The target is an acyl-CoA dehydrogenase/oxidase from Pseudomonadota.

Target sequence: MSIPLDDILTRLRGSAVERDARGGHAAAEKTLLREAGLLRLSIPRAFGGDELSWQEIYAVVRKVASVDSALGHVLAFHHLQVATVLIYGNPEQIARLLGHTIEHQCWWGNGMNPRDRRLVAQRNPSGLQLNGVKSFCSGTVGAHLMTLSAVVDAAQRPLLAVVSTTHPGIGIVDDWNPIGQRQTDSNSISFNQVPVAERNVLLWPEQEPTPFHTLRNCLAQLVLTNLYLGIAEGAFAEAKTYAHTQAQPWLASSAEHAVDDLFTQNRFGEMHVHIAGARALAERAAELADRAFARGPALTAAERAEVAVAVAESKVLAHRAGLFVSQELFDVTGARGTKASLGFDRFWRNVRTHTLHDPIDYKLNMLGRWSLKGDLPDPQLYA

Starting minibinder, 64 residues: SAQAERYRAESMEAFRQAIKLIDTEDLSKANKQRIENLFIKMLVLSRKLGGNTKYVQLIYDYYS

A model of the two together, with the target as the first chain:
């Protein structure tokens, strides 16, 4: 990285409350991240990238998310699409697509949700053509490339492909206005007669995904884990600063300072334990993900399943920590901590919004089936 | 080091040239040989830099 990460974080923190209120596309901040070299973290060193491990990439994502979790999301999902090329691509596709990414400093958008079957690829004499809509396409505004999934001939398995986001048949529906994660630009994208070159097809519907292909799902779930954890760490840091500088002990407390109040100390202890447990599992899951990524096409279903279990464990704890810490923040900051100018409520709004990506109940059920019956995680179910 | 920076720059130039040839979609034996030769150069430079050669080797094998 050419710019120190701490300087980037300081700049993002300075505008985070205002940008949360505004919503929309964080064009200036995405330019800052690109110019700082954060788009090349996952790209092989021989191609001009940094070749960081997933452990290292997720650590950067957590730090960004601790000050701005929407930008943490967009950054992480960019690297997830680079990983998608590395996992699914043949050698020509890897060299060509990642070479273009480095040369032109491309942002990657995400259109991979295979559960949304409204995007259709039609075969015709001139090749493949996309028509339809895909929702929750994070990071596509101002992007250059995107991965996507599309239905072909009503087949159950989707086609996976890369397209340029600048094609005139691609439109931003501009429908992303949730209560949190307001700058992920997770808009619906419309496709009107958009060609897909066969050289940009990463997986045809006739090809059954390998265990290595489905490792992408584990990497995606670890993005969510590290975003929730980063939000918890950010909320904790803001609560700690406020407790030292602004908070007053309650009238009935015998402490002279808020940080010396026993109940305040216990609440910080509970927040700390939630974060520490989630971080330990997140780091273990990332280590396993790095080992699996290094296995490449030799990755077995059993090895992949162990990664998916570790990822689910970490996601459950990070989900709980995010919600707990962002809510508990107010019990240690008090009524004055609710001032809109502080923006402390954005941590809860962001994590509450993002934890609805897929229901935690199904992660808990998957872990229960694994631990009781040995049932392997199903890659088609966000695992 | 200045030498490491020169090796990186030389490897990156070879890579840029290879991408241009790949973009042409020219599948002739002559073009594949040019791409292969550029990836041999990148492989040698990657080894001198002490880096991971996995992806360079993968692409070299594809075109060899």

Every structure and binding outcome here is a prediction from a modeled interface, and none has been measured.

We begin with L21D, and predicted affinity is far lower than for the starting design, our first template. Binder Leu21, in helix 1, has no lasting contact with the target, yet the Asp version cannot be placed reliably. The contacts don't explain this, though a charge replacing a hydrophobic side chain may unsettle the binder's own fold.

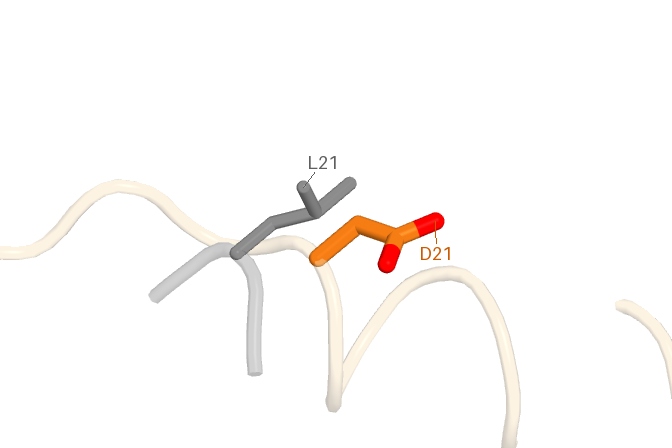
L21D is shown with the old side chain gray and the new one orange; target residues, blue in other close-ups, are too distant to draw. Dashes in these pictures mark polar contacts in a single prediction; some don't hold up in repeat predictions, and the text doesn't count them.

The next candidate pairs I19T with I59M and is predicted to be helpful. In helix 1, Ile19 rests against target Ala95 and Gly99, which the smaller Thr only grazes. In helix 3, Met59 keeps the isoleucine's contacts with target Phe47, Pro91 and Ala95 and also reaches Ile94. Binder Phe15 picks up target Ala95, while binder Arg16 loses its salt bridge to target Glu103. Fuller hydrophobic packing may account for the gain, but we can't credit either change alone. Both go into the template.

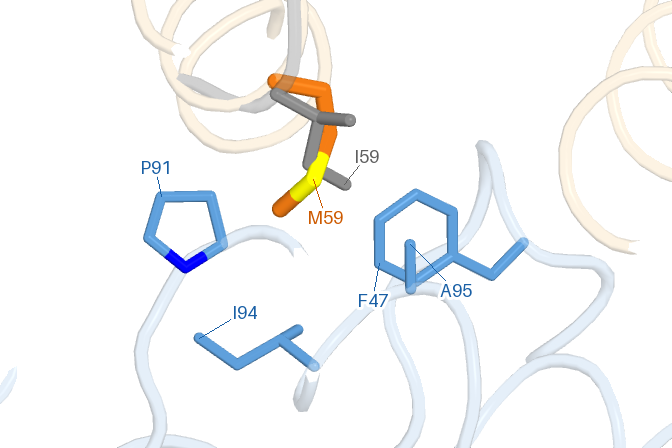
I59M is shown with target Phe47, Pro91, Ile94 and Ala95.

With K54E and Y62F, predicted affinity is much lower, so we keep the template. Both sit in helix 3, where Lys54 brushes target Phe293 and Ala294, and Tyr62 lies against target Pro91 and Glu92. This candidate has no dependable bound model, and the reversed charge, the missing hydroxyl or both could be responsible.

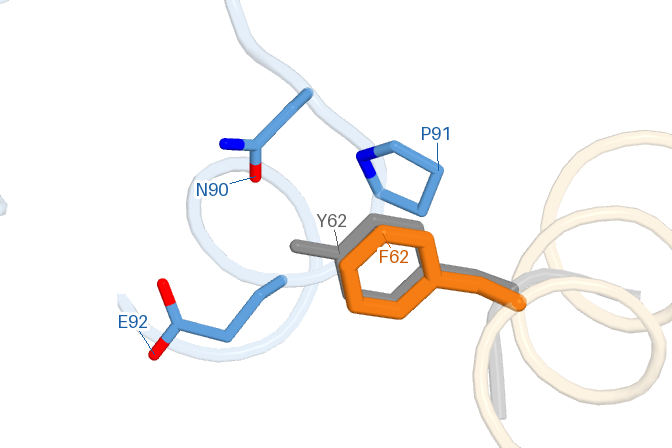
Y62F appears beside target Asn90, Pro91 and Glu92.

L58K, on its own, is predicted to be harmful. Leu58 in helix 3 sits against target Pro91, whereas Lys hardly reaches it, and binder Met59 loses target Ala95. The nonpolar proline ring probably favors leucine over a flexible, charged neighbor.

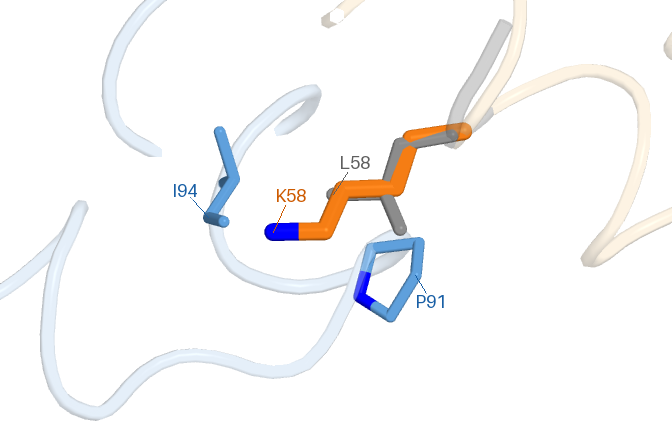
L58K is drawn with target Pro91 and Ile94.

Now take E25G with M59T: predicted affinity is far lower. In the template, loop residue Glu25 forms a salt bridge with target Arg199, and Met59 covers the target's hydrophobic patch around Phe47 and Pro91. No reliable complex emerges. Gly cannot make that bridge and Thr is short and polar, so either change could be costly.

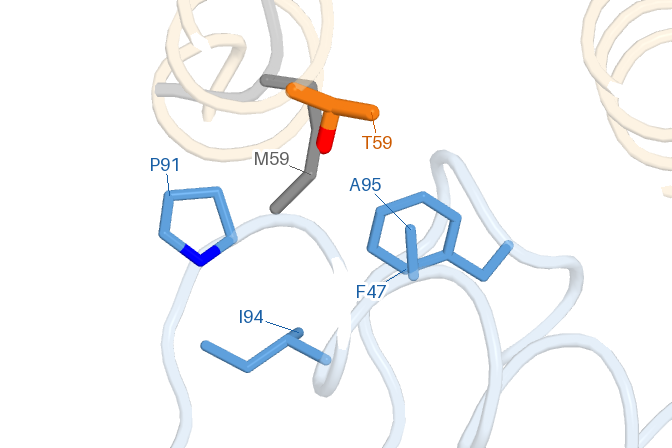
M59T is shown with target Phe47, Pro91, Ile94 and Ala95.

For V56Y, in helix 3, predicted affinity is lower. Val56 only skims target Ala46, and Tyr makes fuller contact, but binder Asp23 loses its backbone hydrogen bond to target Arg199. Perhaps accommodating the ring shifts the binder.

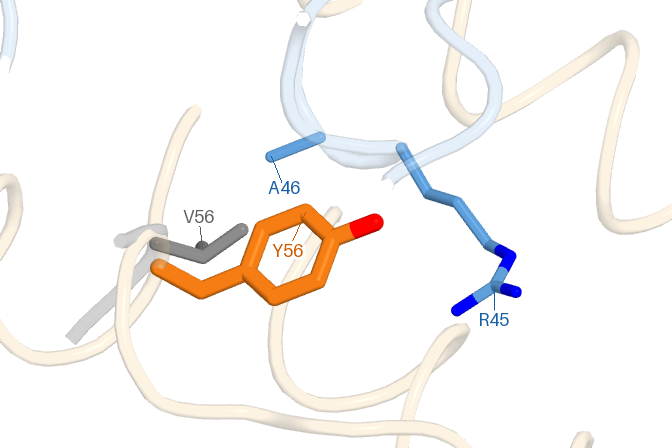
V56Y appears beside target Arg45 and Ala46.

Combining F15I and Y55M is predicted to be very harmful. Phe15 in helix 1 spans target Phe47, Ala95 and Gly99, while Tyr55 in helix 3 meets target Pro44, Phe47 and Leu86. Without these rings, the binder has no convincing placement. Aromatic packing around target Phe47 seems important, though this pair can't tell us each ring's share.

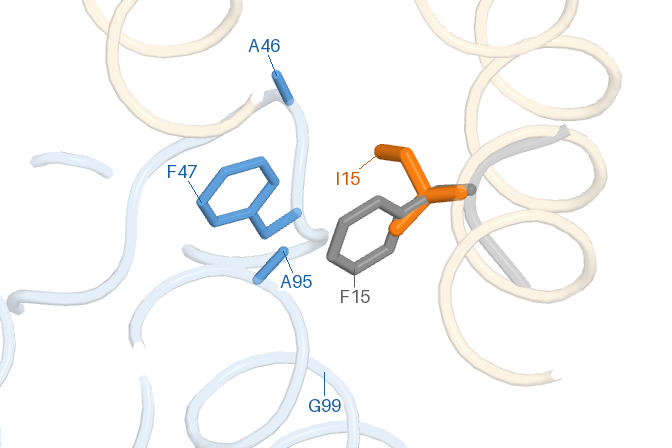
F15I, overlaid on the template's pose, is shown with target Ala46, Phe47, Ala95 and Gly99.

N37D with M59I is predicted to be harmless, leaving things about level, and the template stays. Binder position 37, in helix 2, makes no persistent target contact as Asn or Asp. Returning to Ile59 gives up target Ile94 but holds Phe47, Pro91 and Ala95, and binder Met42 gains target Phe47. This patch appears to accept either hydrophobic side chain.

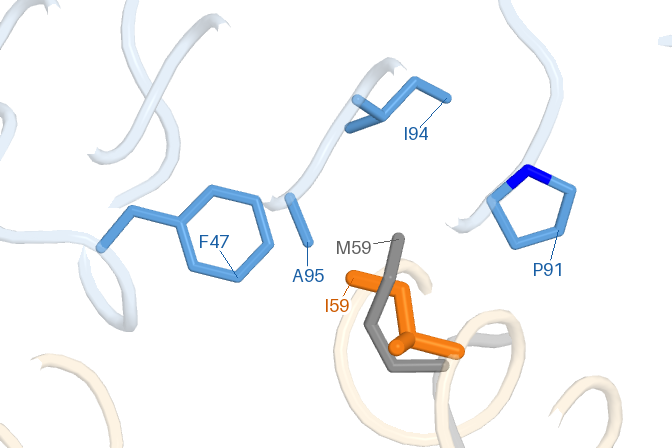
M59I is drawn with target Phe47, Pro91, Ile94 and Ala95.

Next comes Y63F, near the end of helix 3, and predicted affinity is lower. Phe lies more fully against target Glu92 than Tyr does, and binder Tyr62 gains target Asn90. These added contacts don't explain the drop.

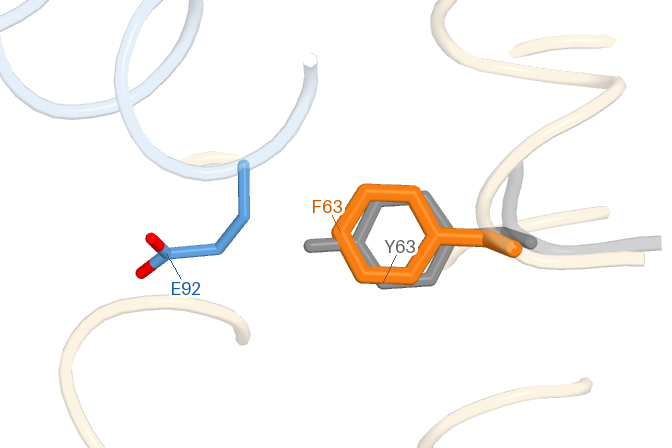
Y63F appears beside target Glu92.

Together, I22E and Y55W give a much lower predicted affinity. Ile22 in helix 1 leans on target Glu92 and Arg96, and its backbone hydrogen-bonds to target Arg199. With no trustworthy model of the new complex, we can only infer causes: Glu22 may repel target Glu92, and Trp may be too bulky for Tyr55's place by target Pro44, Phe47 and Leu86.

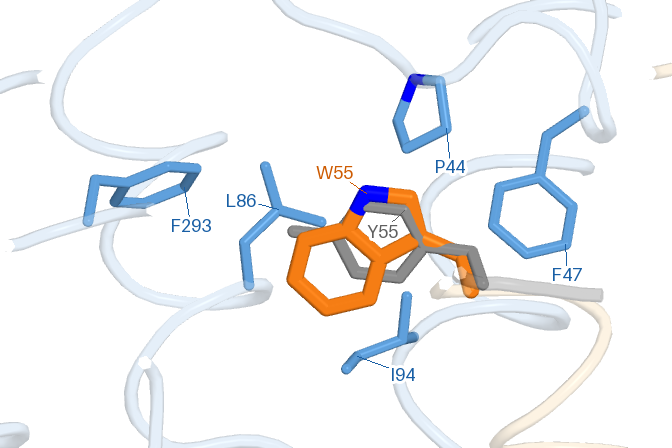
Y55W is shown with target Pro44, Phe47, Leu86, Ile94 and Phe293.

The candidate carrying V56A and L58Y is predicted to be strongly harmful. In the template, Val56 lightly touches target Ala46 and Leu58 covers target Pro91. The new binder's position is uncertain. Tyr may crowd the proline, although we can't separate that from shrinking Val56.

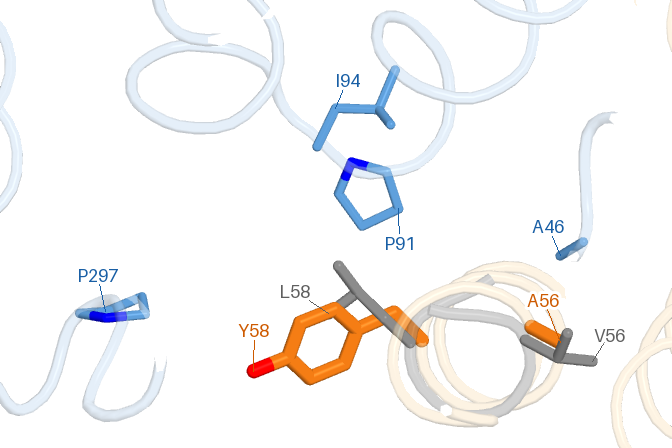
L58Y and V56A are drawn with target Ala46, Pro91, Ile94 and Pro297.

When Y55M comes with Y62K, predicted affinity is again far lower. Helix 3 gives up the ring against target Pro44, Phe47 and Leu86 and the ring against target Pro91 and Glu92, and no clear binding arrangement is found. Both candidates containing Y55M fare badly, which casts suspicion on it without isolating it.

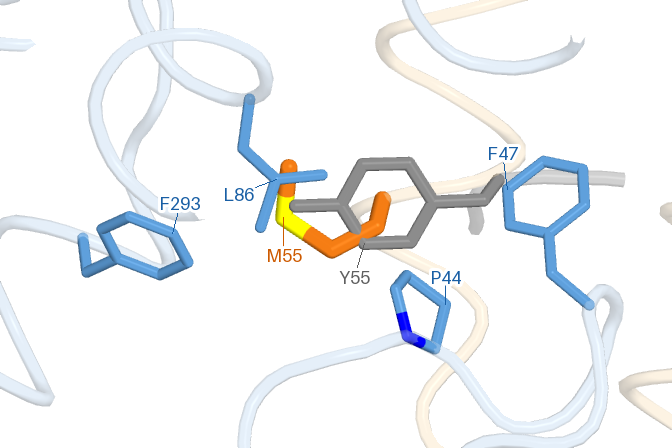
Y55M appears with target Pro44, Phe47, Leu86 and Phe293.

M42I plus L58V is predicted to be very harmful. Met42 in helix 2 rests on target Ala46, which Ile scarcely reaches, while Val58 retains the leucine's contact with target Pro91. Binder Arg16 gains contact with target Glu103, and binder Lys54 hydrogen-bonds to the backbone of target Ala294. The contacts hardly account for so large a loss. One possibility is that the new beta-branched residues suit their helices less well.

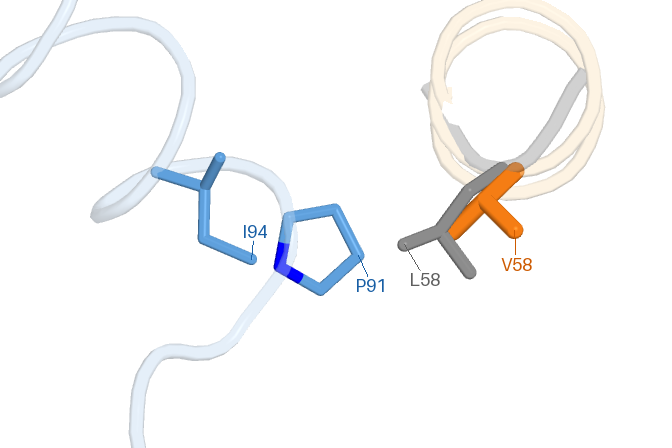
L58V is shown with target Pro91 and Ile94.

With T19V, predicted affinity is higher, and this becomes the template. Thr19 grazes target Ala95 and Gly99; Val does the same and also brushes target Arg96. Swapping a hydroxyl for a methyl at similar size probably suits this largely nonpolar stretch of target helix. The gain comes even though binder Asp23 loses its backbone hydrogen bond to target Arg199, so that bond seems dispensable.

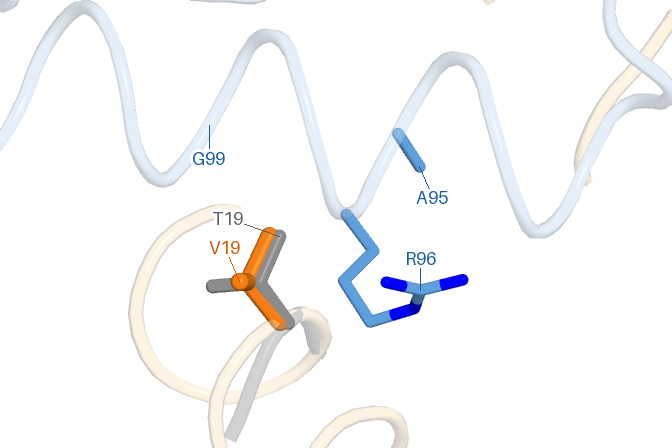
T19V is drawn with target Ala95, Arg96 and Gly99.

F15L makes predicted affinity much lower. Leu keeps target Phe47 but loses the ring's contacts with target Ala95 and Gly99, and binder Leu58 comes away from target Pro91. Binder Arg16, Val19 and Met42 gain packing against target Glu103, Arg96 and Phe47, respectively, without making up the difference. Here position 15 changes alone, and the ring's reach is the likely reason it matters.

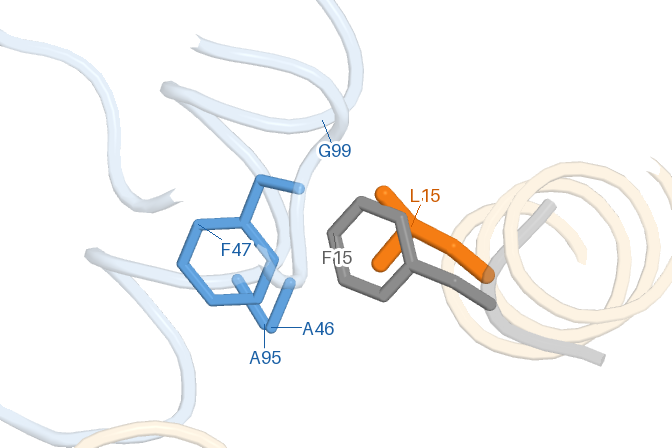
F15L appears with target Ala46, Phe47, Ala95 and Gly99.

Pairing I40G with M59I is predicted to be helpful, and both changes are kept. Binder position 40, in helix 2, has no sustained target contact before or after. Ile59 lets go of target Ile94 and retains Phe47, Pro91 and Ala95. The contacts offer no explanation, and glycine usually destabilizes helices. The earlier level result with M59I points toward I40G, but that candidate also carried N37D, so the credit remains open.

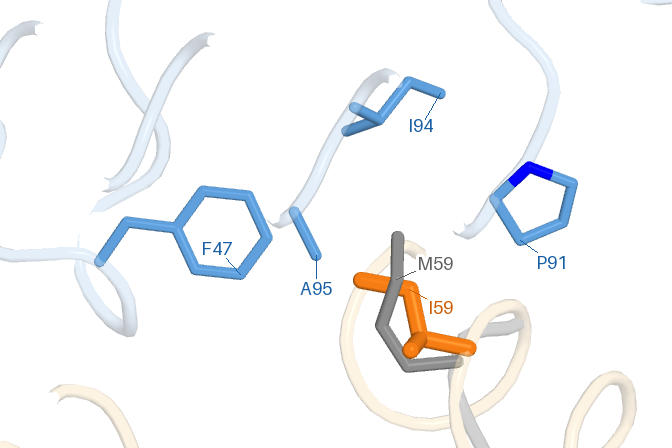
M59I is shown with target Phe47, Pro91, Ile94 and Ala95.

That candidate is the best overall. It differs from the start only by I19V and I40G, its interface is modeled with confidence, and its predicted affinity is far higher.

Final sequence: SAQAERYRAESMEAFRQAVKLIDTEDLSKANKQRIENLFGKMLVLSRKLGGNTKYVQLIYDYYS

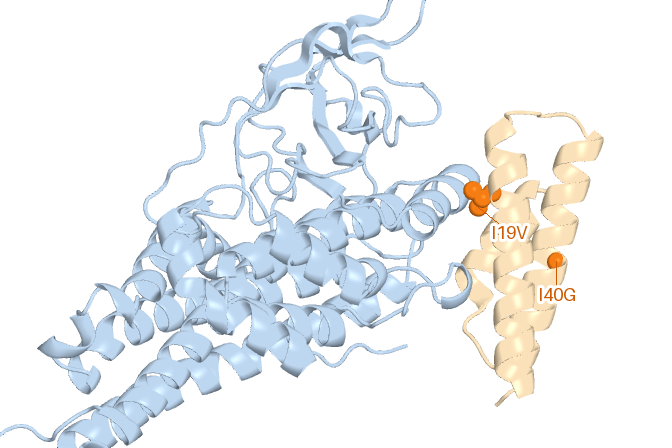
The whole final complex shows the target in pale blue and the binder in pale orange, with side chains that differ from the start as orange spheres.

So what does this target want? The predictions favor hydrophobic cover over target Phe47 and the helical surface from Pro91 to Gly99. On the binder, that means Phe at 15, Leu at 58, Ile or Met at 59, and Val over Thr at 19. They also favor keeping Ile22, Tyr55, Tyr62, Met42 and the Glu25 salt bridge to target Arg199, although these were altered only in pairs. Binder Met12, against target Phe47 and Gly48, and binder Asn52, hydrogen-bonded to target Glu51, complete the interface but are untested.

The predictions argue against trading the Phe15 ring for Leu, putting Asp at 21 or Lys at 58, enlarging Val56 to Tyr, and removing the Tyr63 hydroxyl. Extra contacts alone don't ensure higher predicted affinity: the favored binder has a closely fitted aromatic and aliphatic center, with polar anchors in its loops.